# Variants of a minibinder against the phosphocarrier protein HPr

The target is the phosphocarrier protein HPr from Clostridia.

Target sequence: MVSKVVKVVNAEGLHMRPAGIVAKAAKDHPECEIMMKANGKDIKAKAVMQIMAAGIKKDTEVEIIVTGENEQAVLDEFVKMFEDGFGE

Starting binder sequence: GDREIAREIRRLQAAVDRILRELRPLVRYLKSKREARKIAAARRKLVRILARAKSIRAPRSLRQGPADIVLVVSLAMDHMDEALERFARQ

Here is the predicted structure of the unmutated complex.
Amino acid sequence: MVSKVVKVVNAEGLHMRPAGIVAKAAKDHPECEIMMKANGKDIKAKAVMQIMAAGIKKDTEVEIIVTGENEQAVLDEFVKMFEDGFGE
Amino acid sequence: GDREIAREIRRLQAAVDRILRELRPLVRYLKSKREARKIAAARRKLVRILARAKSIRAPRSLRQGPADIVLVVSLAMDHMDEALERFARQ
């Protein structure tokens, strides 16, 4: 289990586009359990509906928690996505 | 024109957002046939939204909107199908 806290840089938060990117990326790693903690909620990164409903806005701190095979590499991938603002 | 296309994209995005927020608690754990029917009905609405998003002939500057809808709806429908399948096995 590894984790890191990131800050959401997207002006509109984790709206439809970033939420879809996170969920797609999480589905591409079936060897890992990928959780997010934000706004007092536990969110399955694979569940696009949970991400969108969490109200994750700009400057929200999100703890990304990865458990599984290659967990550090998978965590680093997700951290980079958040830091890059999902290409926005 | 482009303003009308952009407005239609925003309307579809809002509809998807509303549907998915309303169903979040149900998809996590289905307890009854009534809840399963509610998910199935919402899924039929999402199928129509998906078809509309795929049919929009958007200029290049607006094509990301429909693409985002297609991705998110497809992921949500997969999750709904998993929940319905799990419920059916009980």
């Amino acid at each position: 289990m590894v984790s890191k806290v990131v800050k959401v840089v997207n002006a509109e938060g984790l709206h439809m586009r970033p939420a879809g990117i996170v969920a797609k990326a999480a589905k591409d790693h079936p060897e890992c359990e990928i959780m997010m903690k934000a706004n007092g909620k536990d969110i399955k990164a694979k569940a696009v509906m949970q991400i969108m409903a969490a109200g994750i806005k700009k400057d929200t701190e999100v703890e990304i928690i990865v458990t599984g095979e290659n967990e550090q590499a998978v965590l680093d991938e997700f951290v980079k996505m958040f830091e890059d603002g999902f290409g926005e | 024109g482009d303003r009308e296309i952009a407005r239609e994209i925003r309307r579809l995005q809002a509809a998807v957002d509303r549907i998915l927020r309303e169903l979040r608690p149900l998809v996590r754990y289905l307890k009854s046939k009534r809840e399963a029917r509610k998910i199935a009905a919402a899924r039929r609405k999402l199928v129509r939204i998906l078809a509309r998003a795929k049919s929009i002939r958007a200029p290049r500057s607006l094509r990301q909107g429909p693409a985002d809808i297609v991705l998110v709806v497809s992921l949500a429908m997969d999750h709904m199908d998993e929940a319905l399948e799990r419920f059916a096995r009980q």

All structures and binding changes described here are computational predictions, not experimental observations.

## 1. H79D

The swap H79D, in binder helix 3, gives a large predicted gain in affinity. His79 rests against target Met49. Asp79 keeps that contact, adds target Ala47, and hydrogen-bonds to the backbone of target Val48 and Met49. These two residues begin a helix, where exposed amide groups suit a carboxylate, which probably explains the gain. This variant becomes the parent, the design on which further swaps are made.

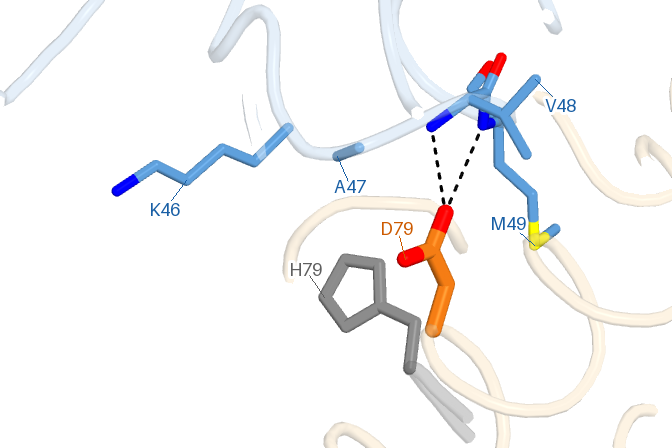
H79D, with the old side chain in gray, the new one in orange, and target Lys46, Ala47, Val48 and Met49 in blue. Only one of the repeated predictions is pictured each time, with dashes for its possible hydrogen bonds; the text follows the consensus of the predictions, so the two can differ.

## 2. L71Q

In helix 3, L71Q is predicted to be neutral. Leu71 lies against target Gly20 and Lys24, whereas glutamine touches only Gly20. Neither the lysine contact nor a hydrophobic side chain seems essential here. The parent keeps Leu71.

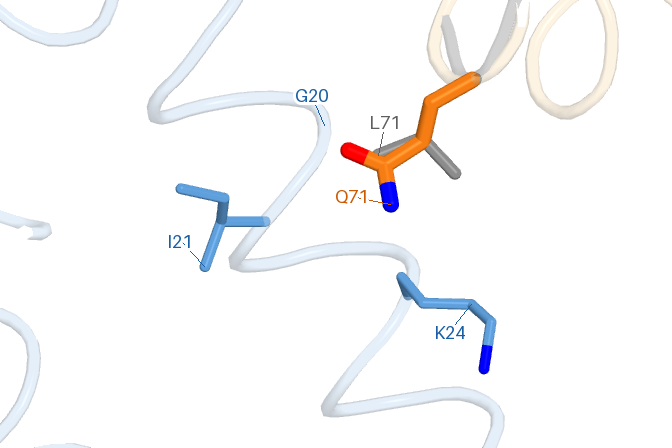
L71Q beside target Gly20, Ile21 and Lys24.

## 3. A76R

Predicted affinity decreases sharply with A76R, also in helix 3. Ala76 sits against target Met49, and with arginine the binder cannot be placed reliably on the target. A long, charged side chain probably does not fit where a methyl group did. Ala76 stays.

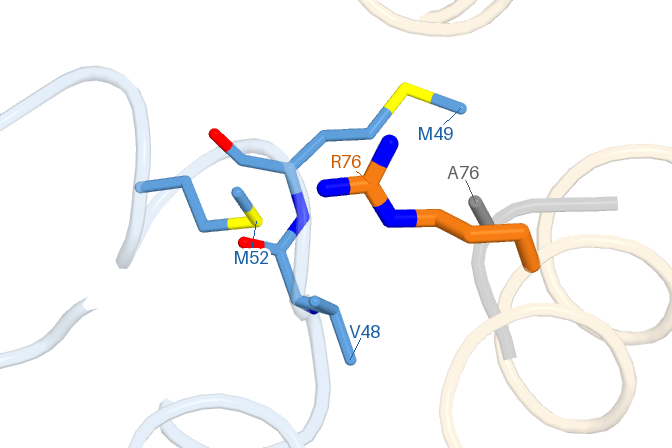
A76R with target Val48, Met49 and Met52.

## 4. V72E

The helix 3 swap V72E is predicted to weaken binding greatly. Val72 makes a nonpolar contact with target Met16. The variant yields no dependable model of the complex, so the cost of burying a charge is only a likely explanation. The parent is unchanged.

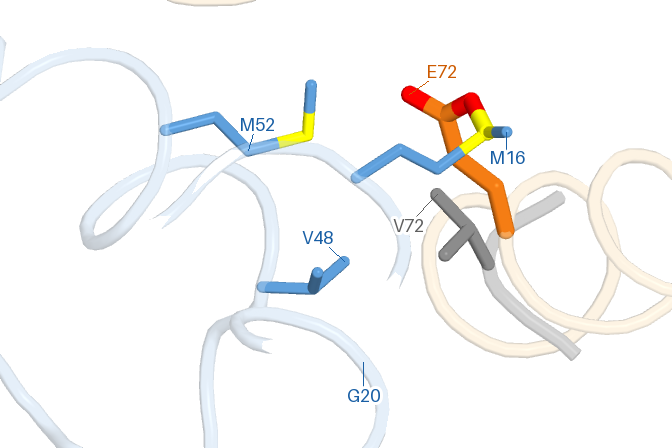
V72E among target Met16, Gly20, Val48 and Met52.

## 5. L75P

A large predicted loss follows from L75P. Leu75 touches target Gly20, Lys27 and Val48, and proline trades Gly20 for Ala23. Elsewhere, binder Leu23, Val27 and Arg28 lose contacts with target Met49, Gln50 and Asp42, respectively. Proline lacks the amide hydrogen that a helix needs, so it may distort helix 3 and shift the wider interface. Leu75 is retained.

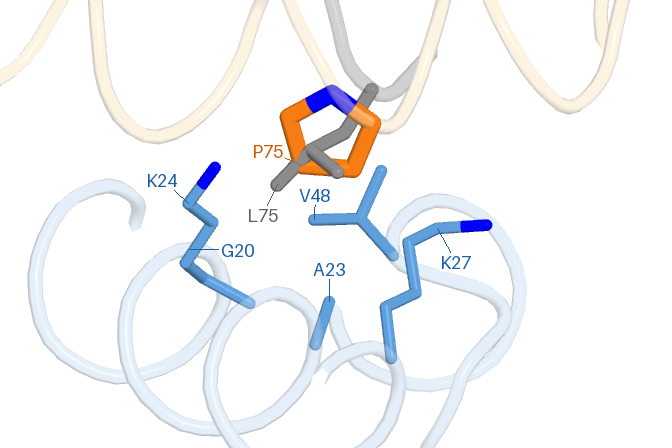
L75P near target Gly20, Ala23, Lys27 and Val48.

## 6. M80F

M80F, in helix 3, is predicted to be deleterious. Both side chains contact target Met49, but in the variant binder Leu23 loses Met49 and binder Val27 loses target Gln50. The rigid ring may fit less well than flexible methionine, which remains in the parent.

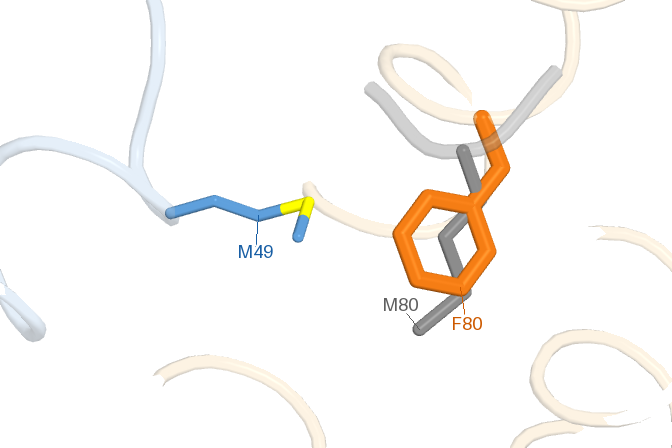
M80F next to target Met49.

## 7. L20K

With L20K, in helix 1, predicted affinity decreases. Like leucine, lysine lies against target Met49 and Met52, but its charge probably suits these nonpolar neighbors poorly. Binder Arg24, Val27 and Arg28 lose contacts, and a new salt bridge from binder Asp79 to target Lys27 evidently does not compensate. The swap is dropped.

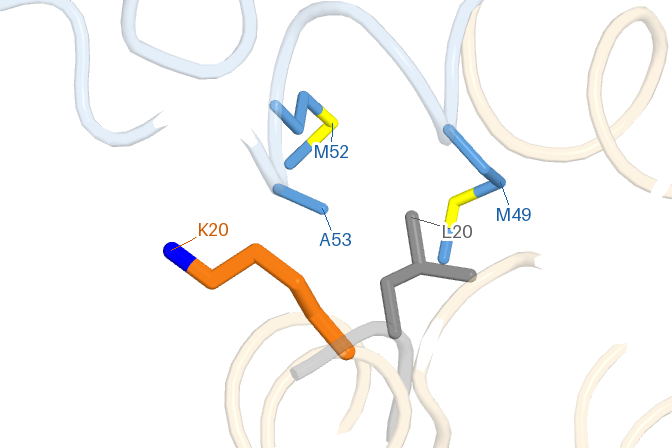
L20K with target Met49, Met52 and Ala53.

## 8. V72R

V72R is predicted to be strongly deleterious. Valine meets target Met16, but the variant's binding arrangement is too uncertain to assign contacts. Since glutamate also fares badly, this helix 3 site appears to need a compact nonpolar group rather than a charge of either sign. Val72 stays.

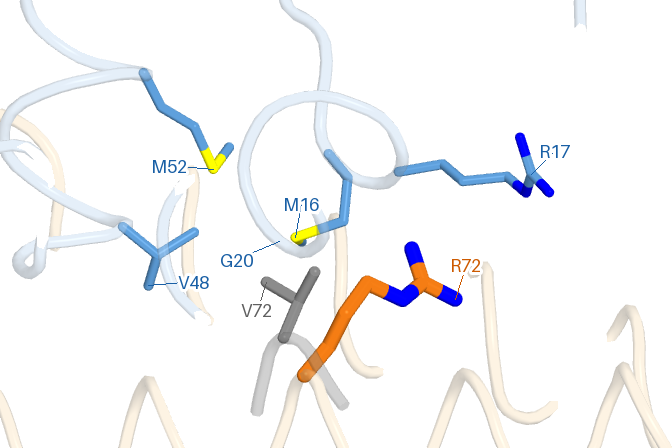
V72R among target Met16, Arg17, Val48 and Met52.

## 9. M80R

The swap M80R is predicted to weaken binding. Arginine only grazes target Met49, against which Met80 packs, and binder Ala76 loses its contact there too. Other contacts come and go, including a new one between binder Arg24 and Met49. Together with M80F, this suggests that position 80 favors a side chain that is both flexible and nonpolar. The parent keeps methionine.

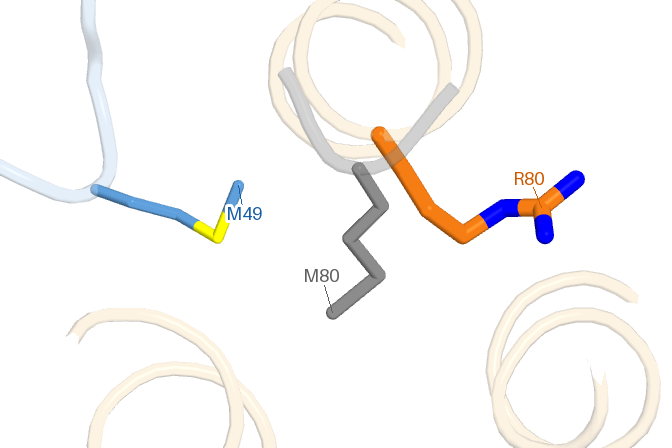
M80R beside target Met49.

## 10. L20V

Predicted affinity increases with L20V in helix 1. Leucine reaches target Met49 and Met52, while valine reaches only Met52. Binder Asp79 also stops packing against Met49, but binder Leu75 gains target Ala23 and Lys24, and binder Glu82 forms a salt bridge with target Lys27. A smaller side chain that remains nonpolar may let the binder settle differently. This variant, carrying H79D and L20V, becomes the parent.

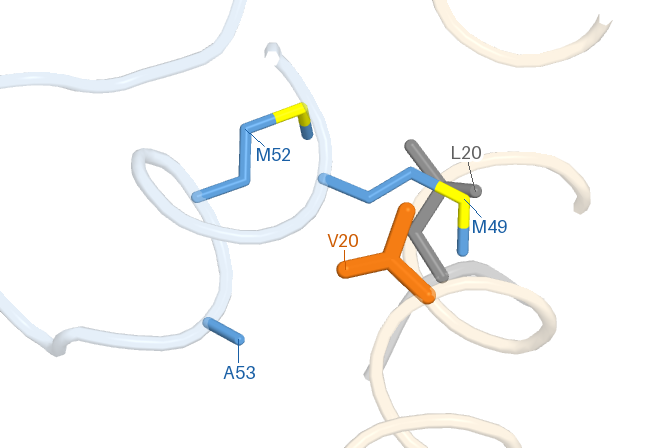
L20V near target Met49, Met52 and Ala53.

## 11. R24E

The helix 1 charge reversal R24E is predicted to strengthen binding. Arg24 merely brushes target Ala53, whereas Glu24 lies against target Met49, Gln50 and Ala53. Binder Arg21 gains a hydrogen bond to the backbone of target Met52, binder Val72 reaches that methionine too, and binder Asp78 pairs with target Lys27, although binder Leu23 and Leu75 lose contacts. Glu24 forms no salt bridge itself, so fit may matter more than charge. The swap joins H79D and L20V in the parent.

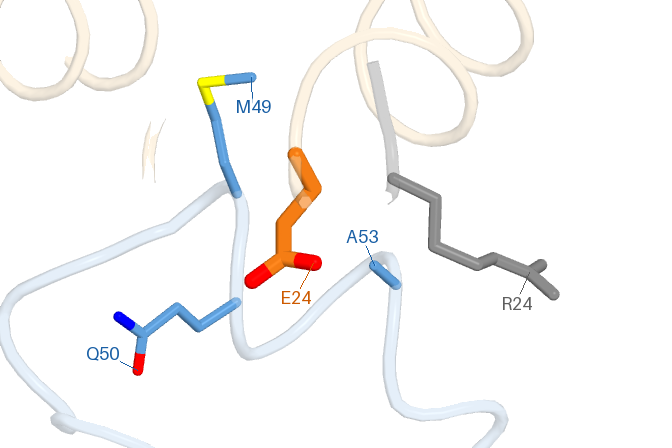
R24E with target Met49, Gln50 and Ala53.

## 12. V16T

V16T, in helix 1, leaves predicted affinity essentially unchanged. Threonine resembles valine in shape and keeps the contact with target Met16, apparently at little cost from its hydroxyl group. The parent retains Val16.

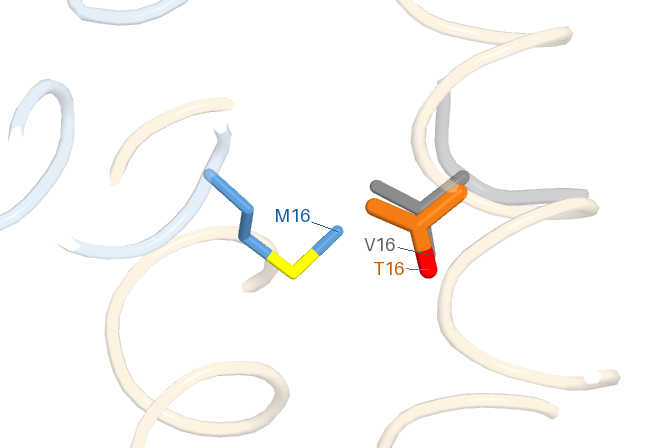
V16T next to target Met16.

## 13. L75Y

The predicted effect of L75Y is neutral. Tyrosine keeps target Lys27 and Val48 and exchanges Gly20 for Ala23 and Lys24, while the binder's Arg21 hydrogen bond and Asp78 salt bridge disappear. These changes may cancel out. Tolerance of a large ring supports the idea that proline's problem lies in the helix 3 backbone. Leu75 stays.

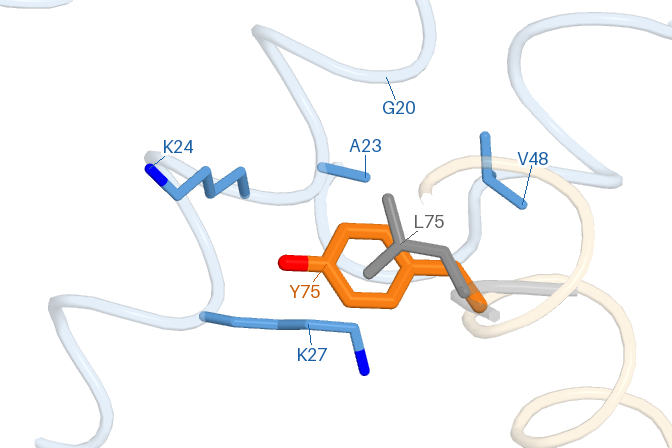
L75Y among target Gly20, Ala23, Lys24, Lys27 and Val48.

## 14. D68Q

No appreciable gain or loss is predicted for D68Q in helix 3. Both side chains rest against target Arg17, although binder Gln64 loses its contact with that residue. Asp68 forms no salt bridge in this parent, which may explain why its charge is dispensable. The swap is not carried forward.

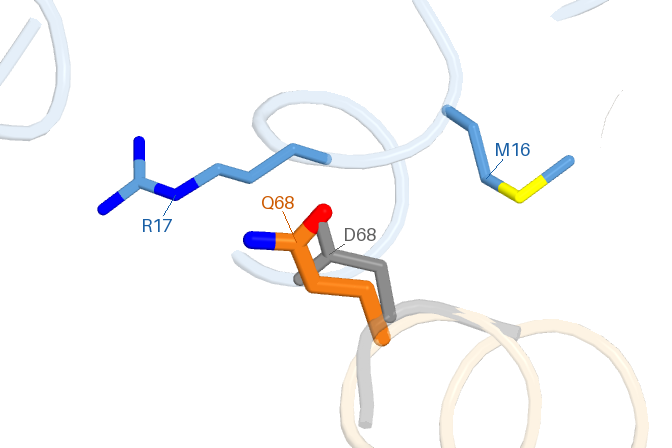
D68Q beside target Met16 and Arg17.

## 15. V72R

Made on the current parent, V72R again brings a large predicted loss. Val72 contacts target Met16, Val48 and Met52. Arginine keeps both methionines and hydrogen-bonds to the backbone of target His15, but loses Val48. Binder Asp68 gains a salt bridge with target Arg17, while binder Arg21 loses its hydrogen bond. The new polar contacts probably cannot repay the cost of placing a bulky charge in a nonpolar patch. The parent is unchanged.

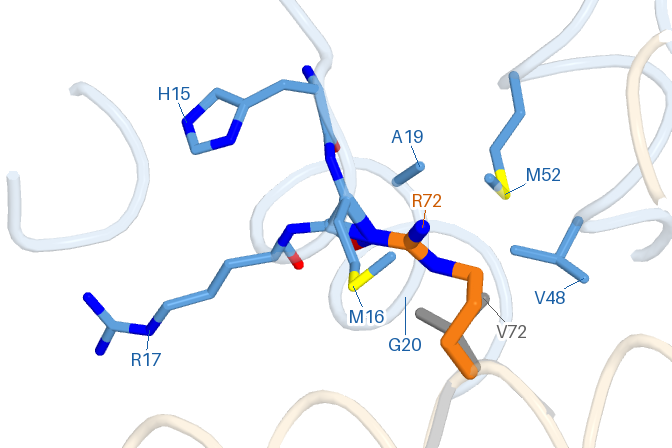
V72R with target His15, Met16, Arg17, Val48 and Met52.

## 16. R21F

R21F, in helix 1, is predicted to be neutral. Arginine's hydrogen bond to the backbone of target Met52 gives way to a glancing contact between phenylalanine and target Ala53, suggesting that the bond contributes little. The parent keeps Arg21.

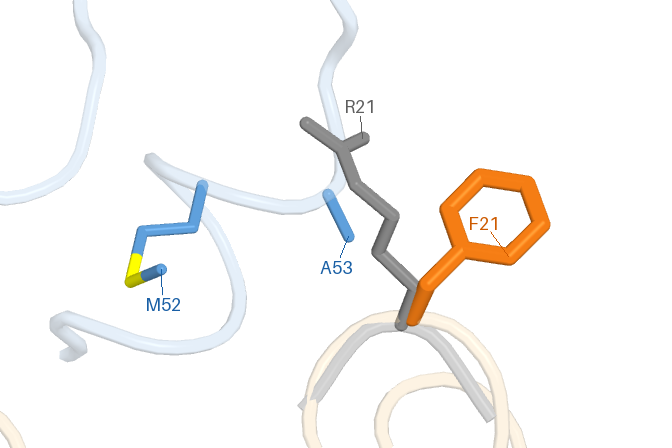
R21F near target Met52 and Ala53.

## The best design and what the predictions favor

The best design overall combines H79D, L20V and R24E. Its interface is modelled with confidence, and its predicted gain over the starting binder is large.

Final binder sequence: GDREIAREIRRLQAAVDRIVRELEPLVRYLKSKREARKIAAARRKLVRILARAKSIRAPRSLRQGPADIVLVVSLAMDDMDEALERFARQ

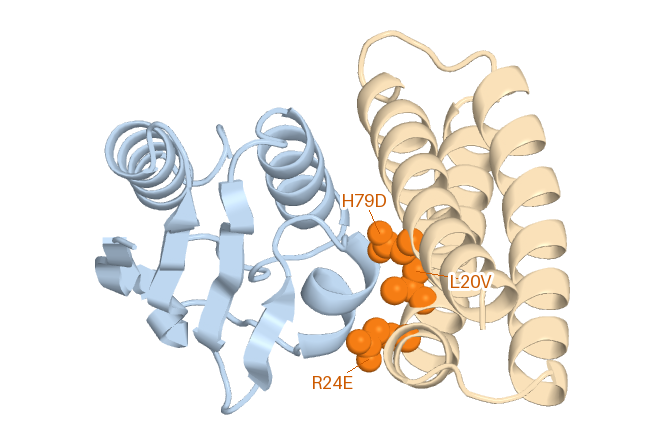
The final complex, with the target in pale blue, the binder in pale orange, and side chains that differ from the start as orange spheres.

The predictions favor a binder whose helices 1 and 3 cover the nonpolar surface of target Met16, Val48, Met49 and Met52. The clearest polar preference is for aspartate at binder position 79, facing the backbone at the start of a target helix. The favored packing uses compact valines at binder positions 20 and 72, small alanine at 76, flexible methionine at 80, and glutamate rather than arginine at 24. Binder positions 16, 21, 68 and 71 each tolerate the one swap tried, and 75 accepts leucine or tyrosine.

The predictions disfavor charge of either sign at binder position 72, lysine at 20, arginine at 76 or 80, phenylalanine at 80, and proline at 75.